# Reading a nanobody's interface with Cas2

The target is the CRISPR-associated endoribonuclease Cas2 from Cyanophyceae. Its binding site spans several β-strands and the loop at the end of the chain.

Target sequence: MLLYIVVYDIPCDKRRKKVSDLLEGYRQRVQYSVFESVLTASKYDELRKRLRKRVKSEEDSLRFYPISHHPPV

Starting nanobody: EVQLVESGGGVVQPGGSLRLSCAASGSTVSGRTVAWYRQAPGKQRELVALITMSGRLVSADSVKGRFTISRVNAKDTVYLQMNSLRPEDTALYYCYMLIVRGGILTHYWGQGTLVTVSS

Folding the sequences together gives this model.
């Protein structure tokens, strides 16, 4: 089990809601547009794939920070 | 400026105990992700134990049941209680704190405190 932090900036209201709703299922929101989650590596890979399907790469920002998997820089 | 200062390292026999301290200044520790990492000679820095922003505990399997991370918010201090120490626990131990503000992550590291476990 490792700590992952997800930060998003999504201008479109509909896409932002879909991303937020998905992340609520993986718990836990810690700030506006910031979630933390303690996941296995396989659950993390699943989450990343599901999030990619819900954003437009040219308009939206998704950042993933695997805090406890690798030392942060 | 945020600073982290570790203390409590030293030389101890196998089976012994140590408590490491990490004093934070320039920020509180309450509500922050805080952790201890360690680095043995010739190895990569690895997570030992972590407290998430929501207070959940995460620890490496290698220290499970032996090491306990905690914090005392009134002192802005993070602790690592290390019990049943083994020679393979010999490493430089680093305190870490993450601050998330406006979606920006800032990582803070201490200078490290040396723990040597030898007979």
């Amino acid at each position: 089990m490792l700590l992952y932090i997800v930060v998003y900036d999504i201008p479109c209201d509909k896409r932002r809601k879909k991303v937020s709703d998905l992340l609520e299922g993986y718990r836990q929101r810690v700030q506006y547009s910031v979630f933390e989650s303690v996941l296995t590596a396989s659950k993390y890979d699943e989450l990343r794939k599901r999030l990619r399907k819900r954003v437009k790469s040219e308009e939206d920002s998704l950042r993933f920070y695997p805090i406890s998997h690798h030392p942060p820089v | 400026e945020v600073q982290l200062v570790e203390s409590g390292g030293g030389v101890v026999q196998p089976g012994g105990s140590l408590r490491l301290s990490c004093a934070a200044s320039g920020s509180t520790v309450s509500g922050r992700t805080v952790a201890w990492y360690r680095q043995a000679p010739g190895k990569q820095r690895e997570l030992v134990a972590l407290i998430t922003m929501s207070g959940r505990l995460v620890s490496a399997d290698s220290v499970k049941g032996r090491f306990t991370i905690s914090r005392v918010n009134a002192k802005d201090t993070v602790y690592l209680q290390m019990n049943s120490l083994r020679p393979e626990d010999t490493a430089l131990y680093y305190c870490y704190m993450l601050i998330v503000r406006g979606g920006i992550l800032t990582h803070y590291w201490g200078q490290g405190t040396l723990v040597t476990v030898s007979s």

All structures and binding outcomes here are predictions from modelled interfaces, not measurements. Numbering is sequential along each chain, without an antibody scheme. Mutations are always in the nanobody, and each variant is built on and compared with the running best, initially the starting design.

## Val58Phe/Leu105Phe

Val58 in CDR2 touches target Val38, while Leu105 in CDR3 meets target Ile5 and Tyr65. How do two phenylalanines alter predicted recognition?

It worsens, and the starting design stays. No reliable pose emerges. The rings may be too bulky, but neither can be blamed individually.

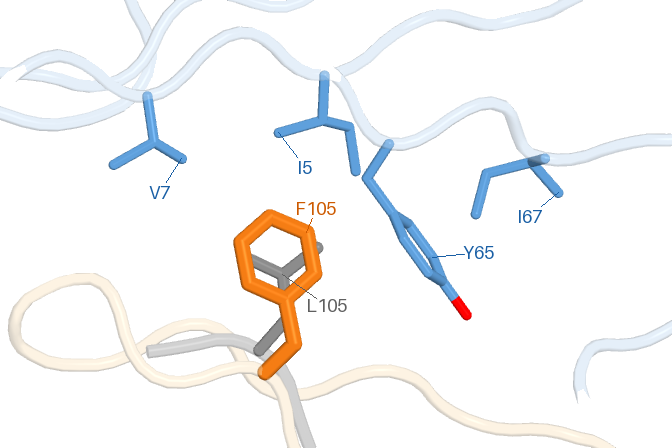
Leu105Phe near target Ile5, Val7, Tyr65 and Ile67, with the old side chain gray, the new one orange and target residues blue. In every panel, a dashed line is a polar contact in that particular model; the discussion ignores those that don't recur across predictions.

## Thr52Ser

Thr52 in CDR2 rests against target Leu3 and Glu36, hydrogen-bonding to the latter. Is any binding benefit predicted from serine?

Yes, and this becomes the running best. Serine keeps the Leu3 contact and hydrogen bond but no longer presses on Glu36. Dropping the methyl group may ease crowding.

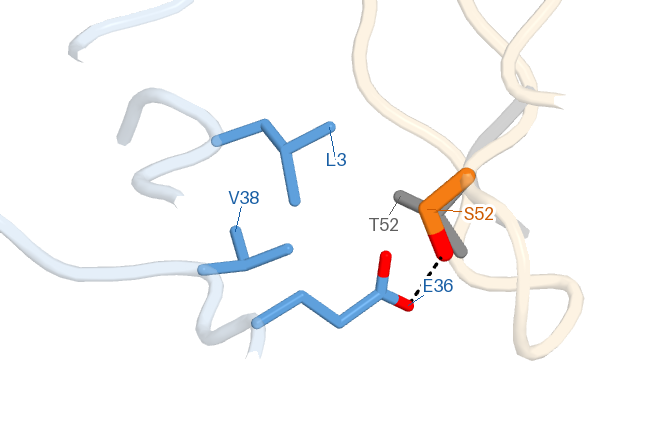
Thr52Ser beside target Leu3, Glu36 and Val38.

## Gly103Phe

The backbone of Gly103 in CDR3 hydrogen-bonds to target Arg63. Is phenylalanine predicted to improve, impair or maintain binding?

It is predicted to improve binding and is carried forward. The ring lies across target Val7, Tyr8, Asp9, Ser61 and Arg63, probably burying surface that glycine leaves open. Nearby, nanobody Gly102 gains a backbone hydrogen bond to target Gln31, while Val100 stops packing there.

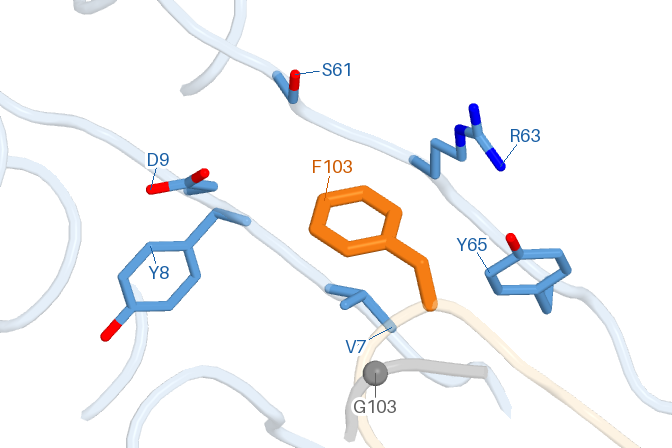
Gly103Phe among target Val7, Tyr8, Asp9, Ser61, Arg63 and Tyr65.

## Tyr96Ile

Tyr96 in CDR3 only grazes target Ile67. How does isoleucine alter modelled recognition?

It worsens sharply, with no dependable pose, and the mutation is dropped. So slight a contact does not explain this; tyrosine may support the nanobody's own structure.

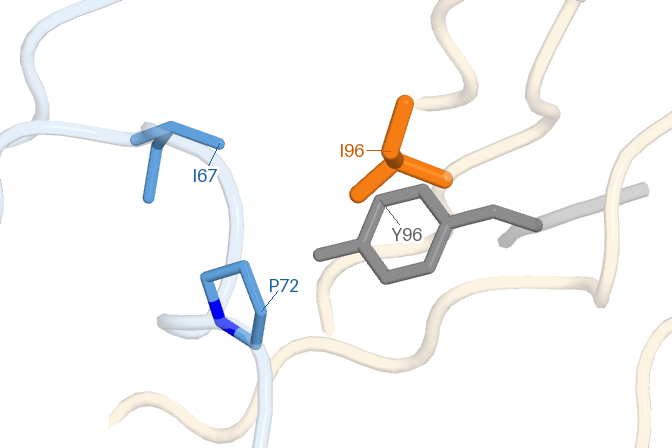
Tyr96Ile near target Ile67 and Pro72.

## Val58Met/His107Asp

Val58 touches target Val38, and His107 in CDR3 now has no stable partner. Does this pair offer a predicted benefit?

It does, and both mutations stay. Met58 reaches target Leu2 as well as Val38, Asp107 hydrogen-bonds to target Tyr65, and nanobody Leu98 settles against that tyrosine. Added hydrophobic contact and the new bond could each contribute.

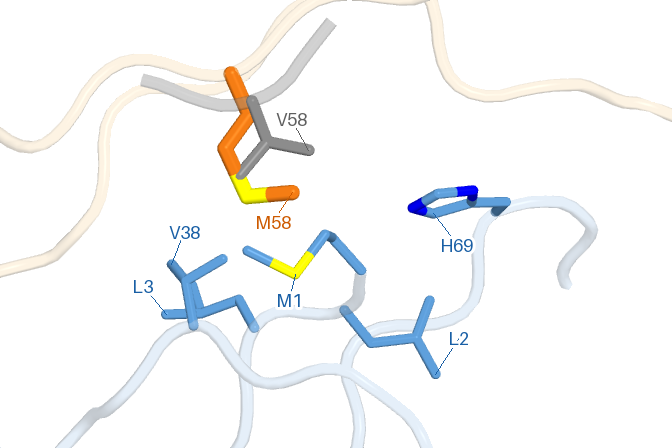
Val58Met with target Met1, Leu2, Leu3, Val38 and His69.

## Phe103Glu/Leu105Glu

Phe103 covers the target patch from Val7 to Asp9, plus Ser61 and Arg63, and Leu105 touches target Tyr65. Should two glutamates improve, impair or maintain predicted binding?

They are expected to impair it severely, giving no credible pose, and are discarded. Burying charge near hydrophobic residues and target Asp9 is probably costly, though the two effects cannot be separated.

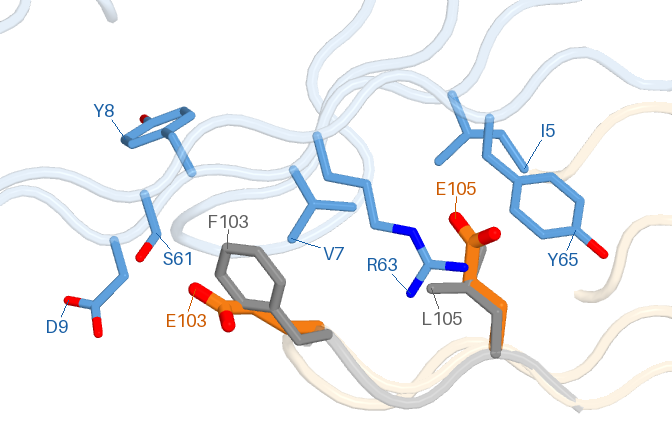
Phe103Glu/Leu105Glu laid onto the earlier pose, near target Ile5, Val7, Asp9, Arg63 and Tyr65.

## Ser54Ile

Ser54 in CDR2 touches target Gln28 and hydrogen-bonds to target Glu36 through both backbone and side chain. What does isoleucine do to predicted recognition?

It deteriorates greatly, so serine stays. Ile54 merely brushes target Arg29, and nanobody Val100 and Gly102 lose their backbone bonds to target Gln31. Losing both bonds from position 54 to Glu36 probably unseats the interface.

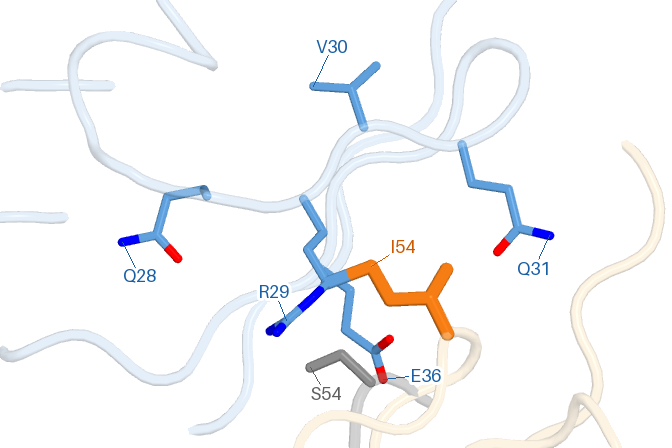
Ser54Ile near target Gln28, Arg29, Val30, Gln31 and Glu36.

## Gly102Phe

Gly102 in CDR3 makes a backbone hydrogen bond to target Gln31. Is any binding benefit expected from phenylalanine?

Neither benefit nor harm is predicted, and glycine stays. Phe102 contacts target Asp9 instead, and nanobody Leu105 picks up target Val7. These gains may offset the lost bond.

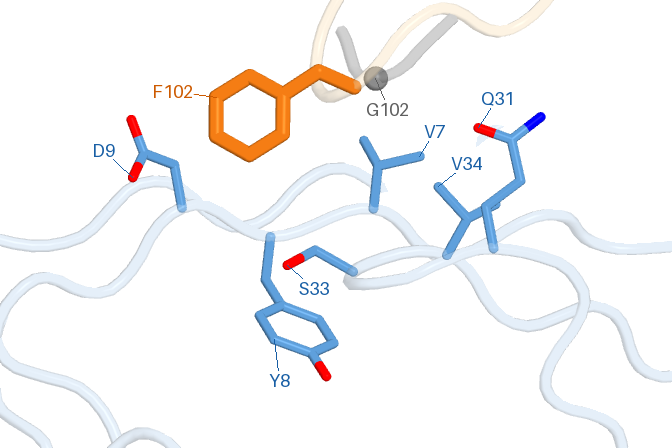
Gly102Phe near target Val7, Tyr8, Asp9, Gln31, Ser33 and Val34.

## Gly102Ala

Starting again from glycine and its bond to target Gln31, would alanine improve, impair or maintain modelled binding?

It leaves predicted binding about the same and is not adopted. Ala102 only skims target Val7, Gln31 and Val34, suggesting that the backbone bond is dispensable.

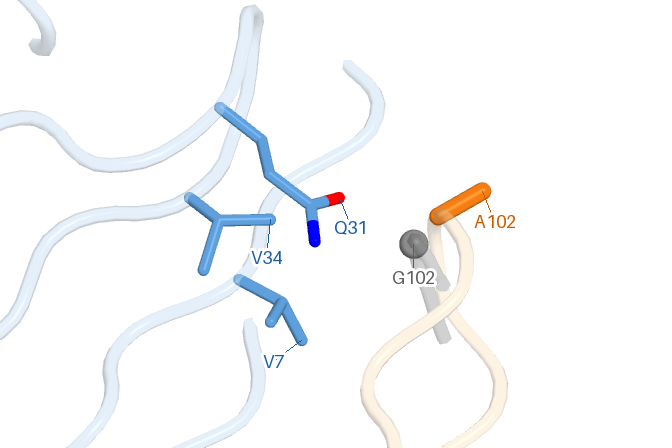
Gly102Ala near target Val7, Gln31 and Val34.

## Leu50Phe

Leu50 in CDR2 sits against target Leu3 and Ile67. How does phenylalanine change predicted recognition?

It becomes much worse, and leucine is retained. The complex has no trustworthy pose. Although both residues are hydrophobic, a rigid ring may not fit this space.

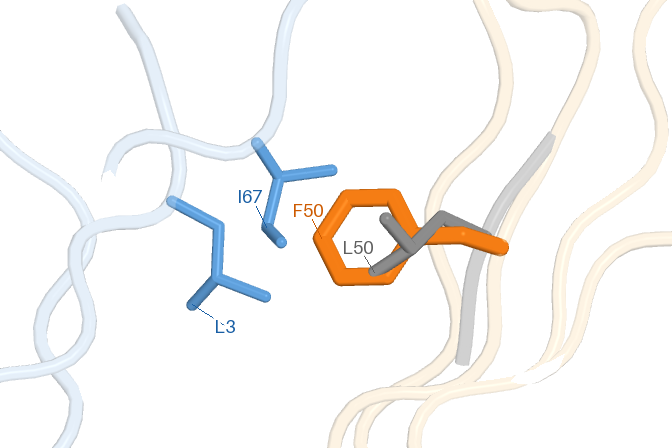
Leu50Phe laid onto the earlier pose, beside target Leu3 and Ile67.

## Phe103Leu

Phe103 contacts target Val7, Tyr8, Asp9, Ser61 and Arg63, with a backbone bond to Arg63. Does leucine bring a predicted benefit?

Yes, giving a new running best. Leucine keeps the bond and all the packing except that on Arg63. Nanobody Leu105 gains target Val7, while Gly102 loses its bond to target Gln31. A smaller hydrophobic group may seat the loop better.

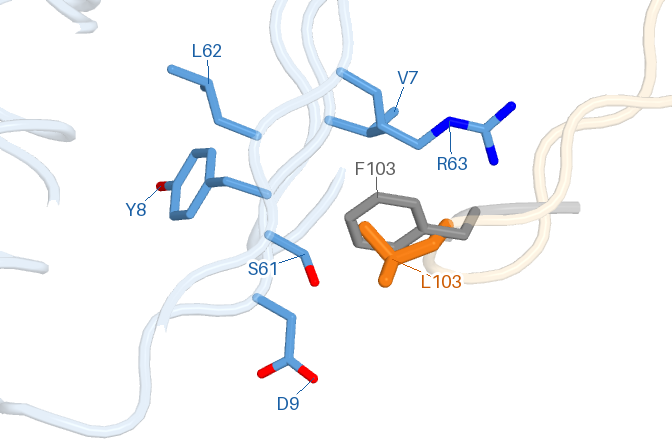
Phe103Leu among target Val7, Tyr8, Asp9, Ser61, Leu62 and Arg63.

## Leu98Asn

Leu98 in CDR3 leans on target Tyr65. Is asparagine expected to improve, impair or maintain binding?

It is expected to improve binding and joins the running best. Asn98 hardly touches target Ile5 and Ile67, but nanobody Leu103 and Leu105 gain backbone hydrogen bonds to Tyr65. The benefit may be indirect, with CDR3 resettling against that strand at the cost of backbone bonds to target Gln31 and Arg63 and the contact between nanobody Leu50 and target Ile67.

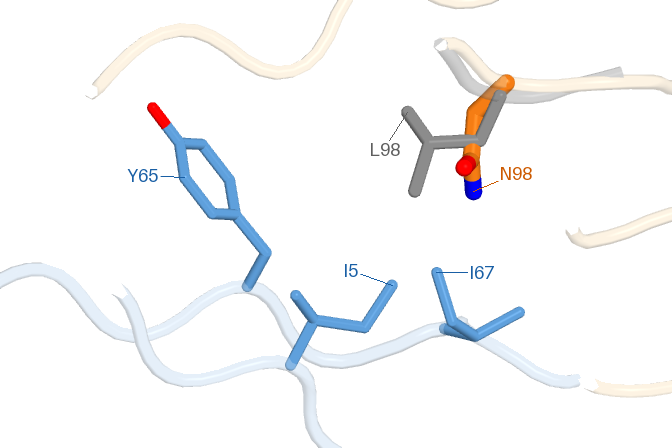
Leu98Asn near target Ile5, Tyr65 and Ile67.

## Gly102Ser

Gly102 now just grazes target Val7. How does serine affect computed recognition?

It worsens, so glycine remains. Ser102 finds no lasting partner. Neighbouring Leu103 loses target Tyr8 and Ser61, and its backbone bond shifts from target Tyr65 back to Arg63. Serine may disturb the loop's new arrangement, which phenylalanine and alanine were never tested in.

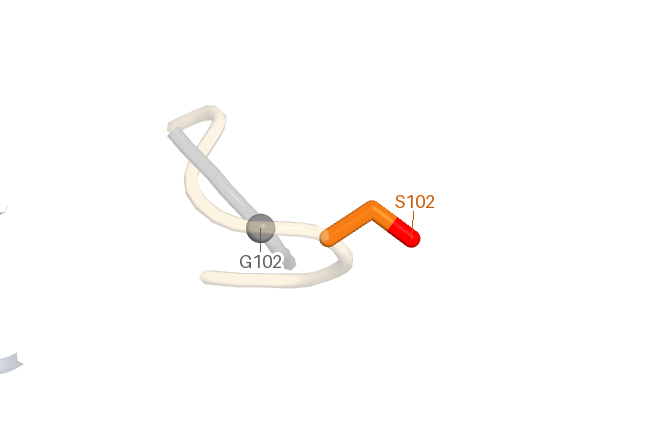
Gly102Ser, with no target residue near enough to draw.

## Leu105Tyr

Leu105 nestles against target Ile5 and Tyr65 and makes a backbone bond to Tyr65. Any predicted benefit from tyrosine?

None. It is a major liability, yields no convincing pose and is dropped. With the earlier pairs containing phenylalanine or glutamate here, this suggests a space suited to a compact aliphatic group.

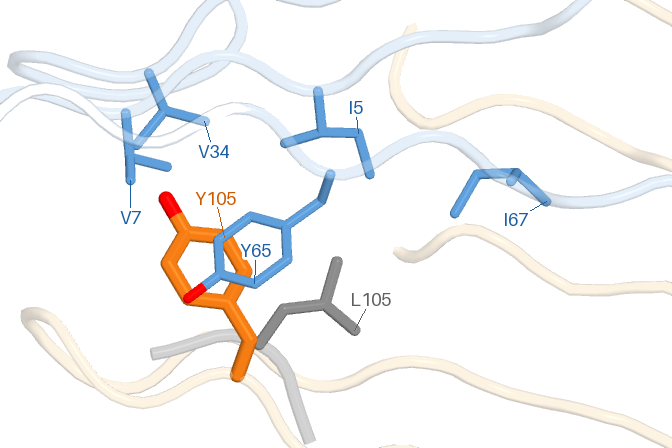
Leu105Tyr laid onto the earlier pose, near target Ile5, Val7, Val34, Tyr65 and Ile67.

## Met53Phe

Met53 in CDR2 contacts target Ile5 and Val30, and its backbone bonds to target Glu36. Will phenylalanine improve, impair or maintain predicted binding?

It is predicted to impair binding greatly, so methionine stays. The ring lies against target Val34 and Glu36 instead, and the bond disappears. Methionine's flexible chain probably reaches where a ring cannot.

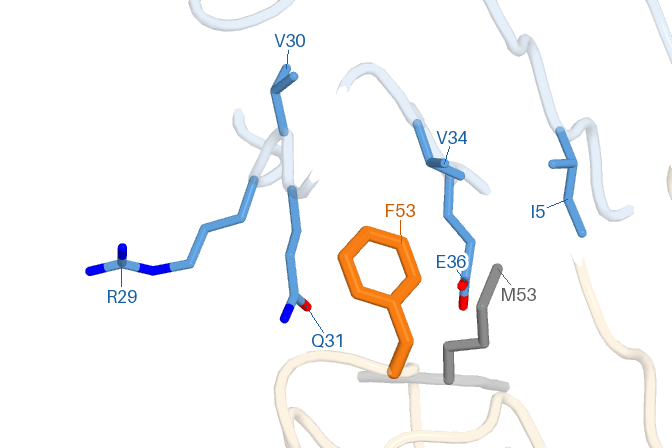
Met53Phe near target Ile5, Val30, Val34 and Glu36.

## Ser52Lys

Ser52 touches target Leu3 and hydrogen-bonds to target Glu36. How does lysine alter modelled recognition?

It worsens drastically, with no reliable pose, and serine is kept. A salt bridge to Glu36 might seem attractive, but serine's edge over threonine also suggests there is little room here.

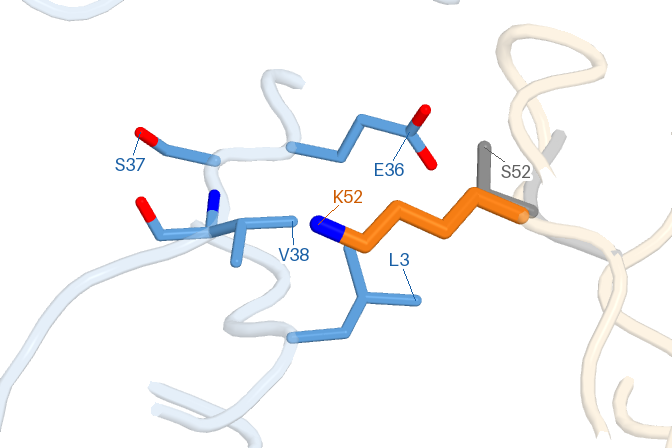
Ser52Lys laid onto the earlier pose, near target Leu3, Glu36, Ser37 and Val38.

## The resulting design

The overall best carries Thr52Ser/Val58Met/Leu98Asn/Gly103Leu/His107Asp. It is predicted to bind far better than the start, with a confidently modelled interface.

Final nanobody: EVQLVESGGGVVQPGGSLRLSCAASGSTVSGRTVAWYRQAPGKQRELVALISMSGRLMSADSVKGRFTISRVNAKDTVYLQMNSLRPEDTALYYCYMNIVRGLILTDYWGQGTLVTVSS

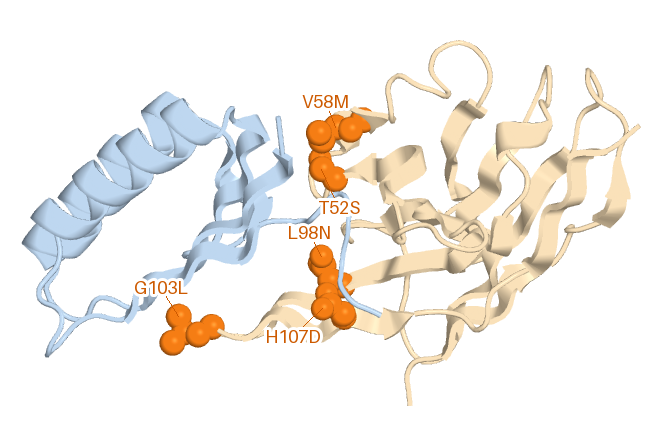
The whole final complex, with the target pale blue, the nanobody pale orange and side chains that differ from the start as orange spheres.

## What Cas2 wants from a binder

In CDR2, the predictions favor small hydroxyl side chains at 52 and 54 for target Glu36, flexible Met53 against target Ile5 and Val30, and Leu50 against target Leu3. Met58 extends the hydrophobic contact, though its predicted benefit is known only together with Asp107.

In CDR3, they favor leucine at 103 on the patch around target Val7 and at 105 against target Ile5 and Tyr65. Both make backbone bonds to Tyr65 once Asn98 is present. Tyr96 is worth keeping despite its light contact, and nothing tried at 102 beats glycine. Unmutated framework residues Tyr37, Gln44, Arg45, Leu47 and Trp109 hold the target's tail from Ser68 to Pro71.

The predictions argue against aromatic rings at 50, 53 and 105, lysine at 52, isoleucine at 54 or 96, serine at 102, and paired glutamates at 103 and 105.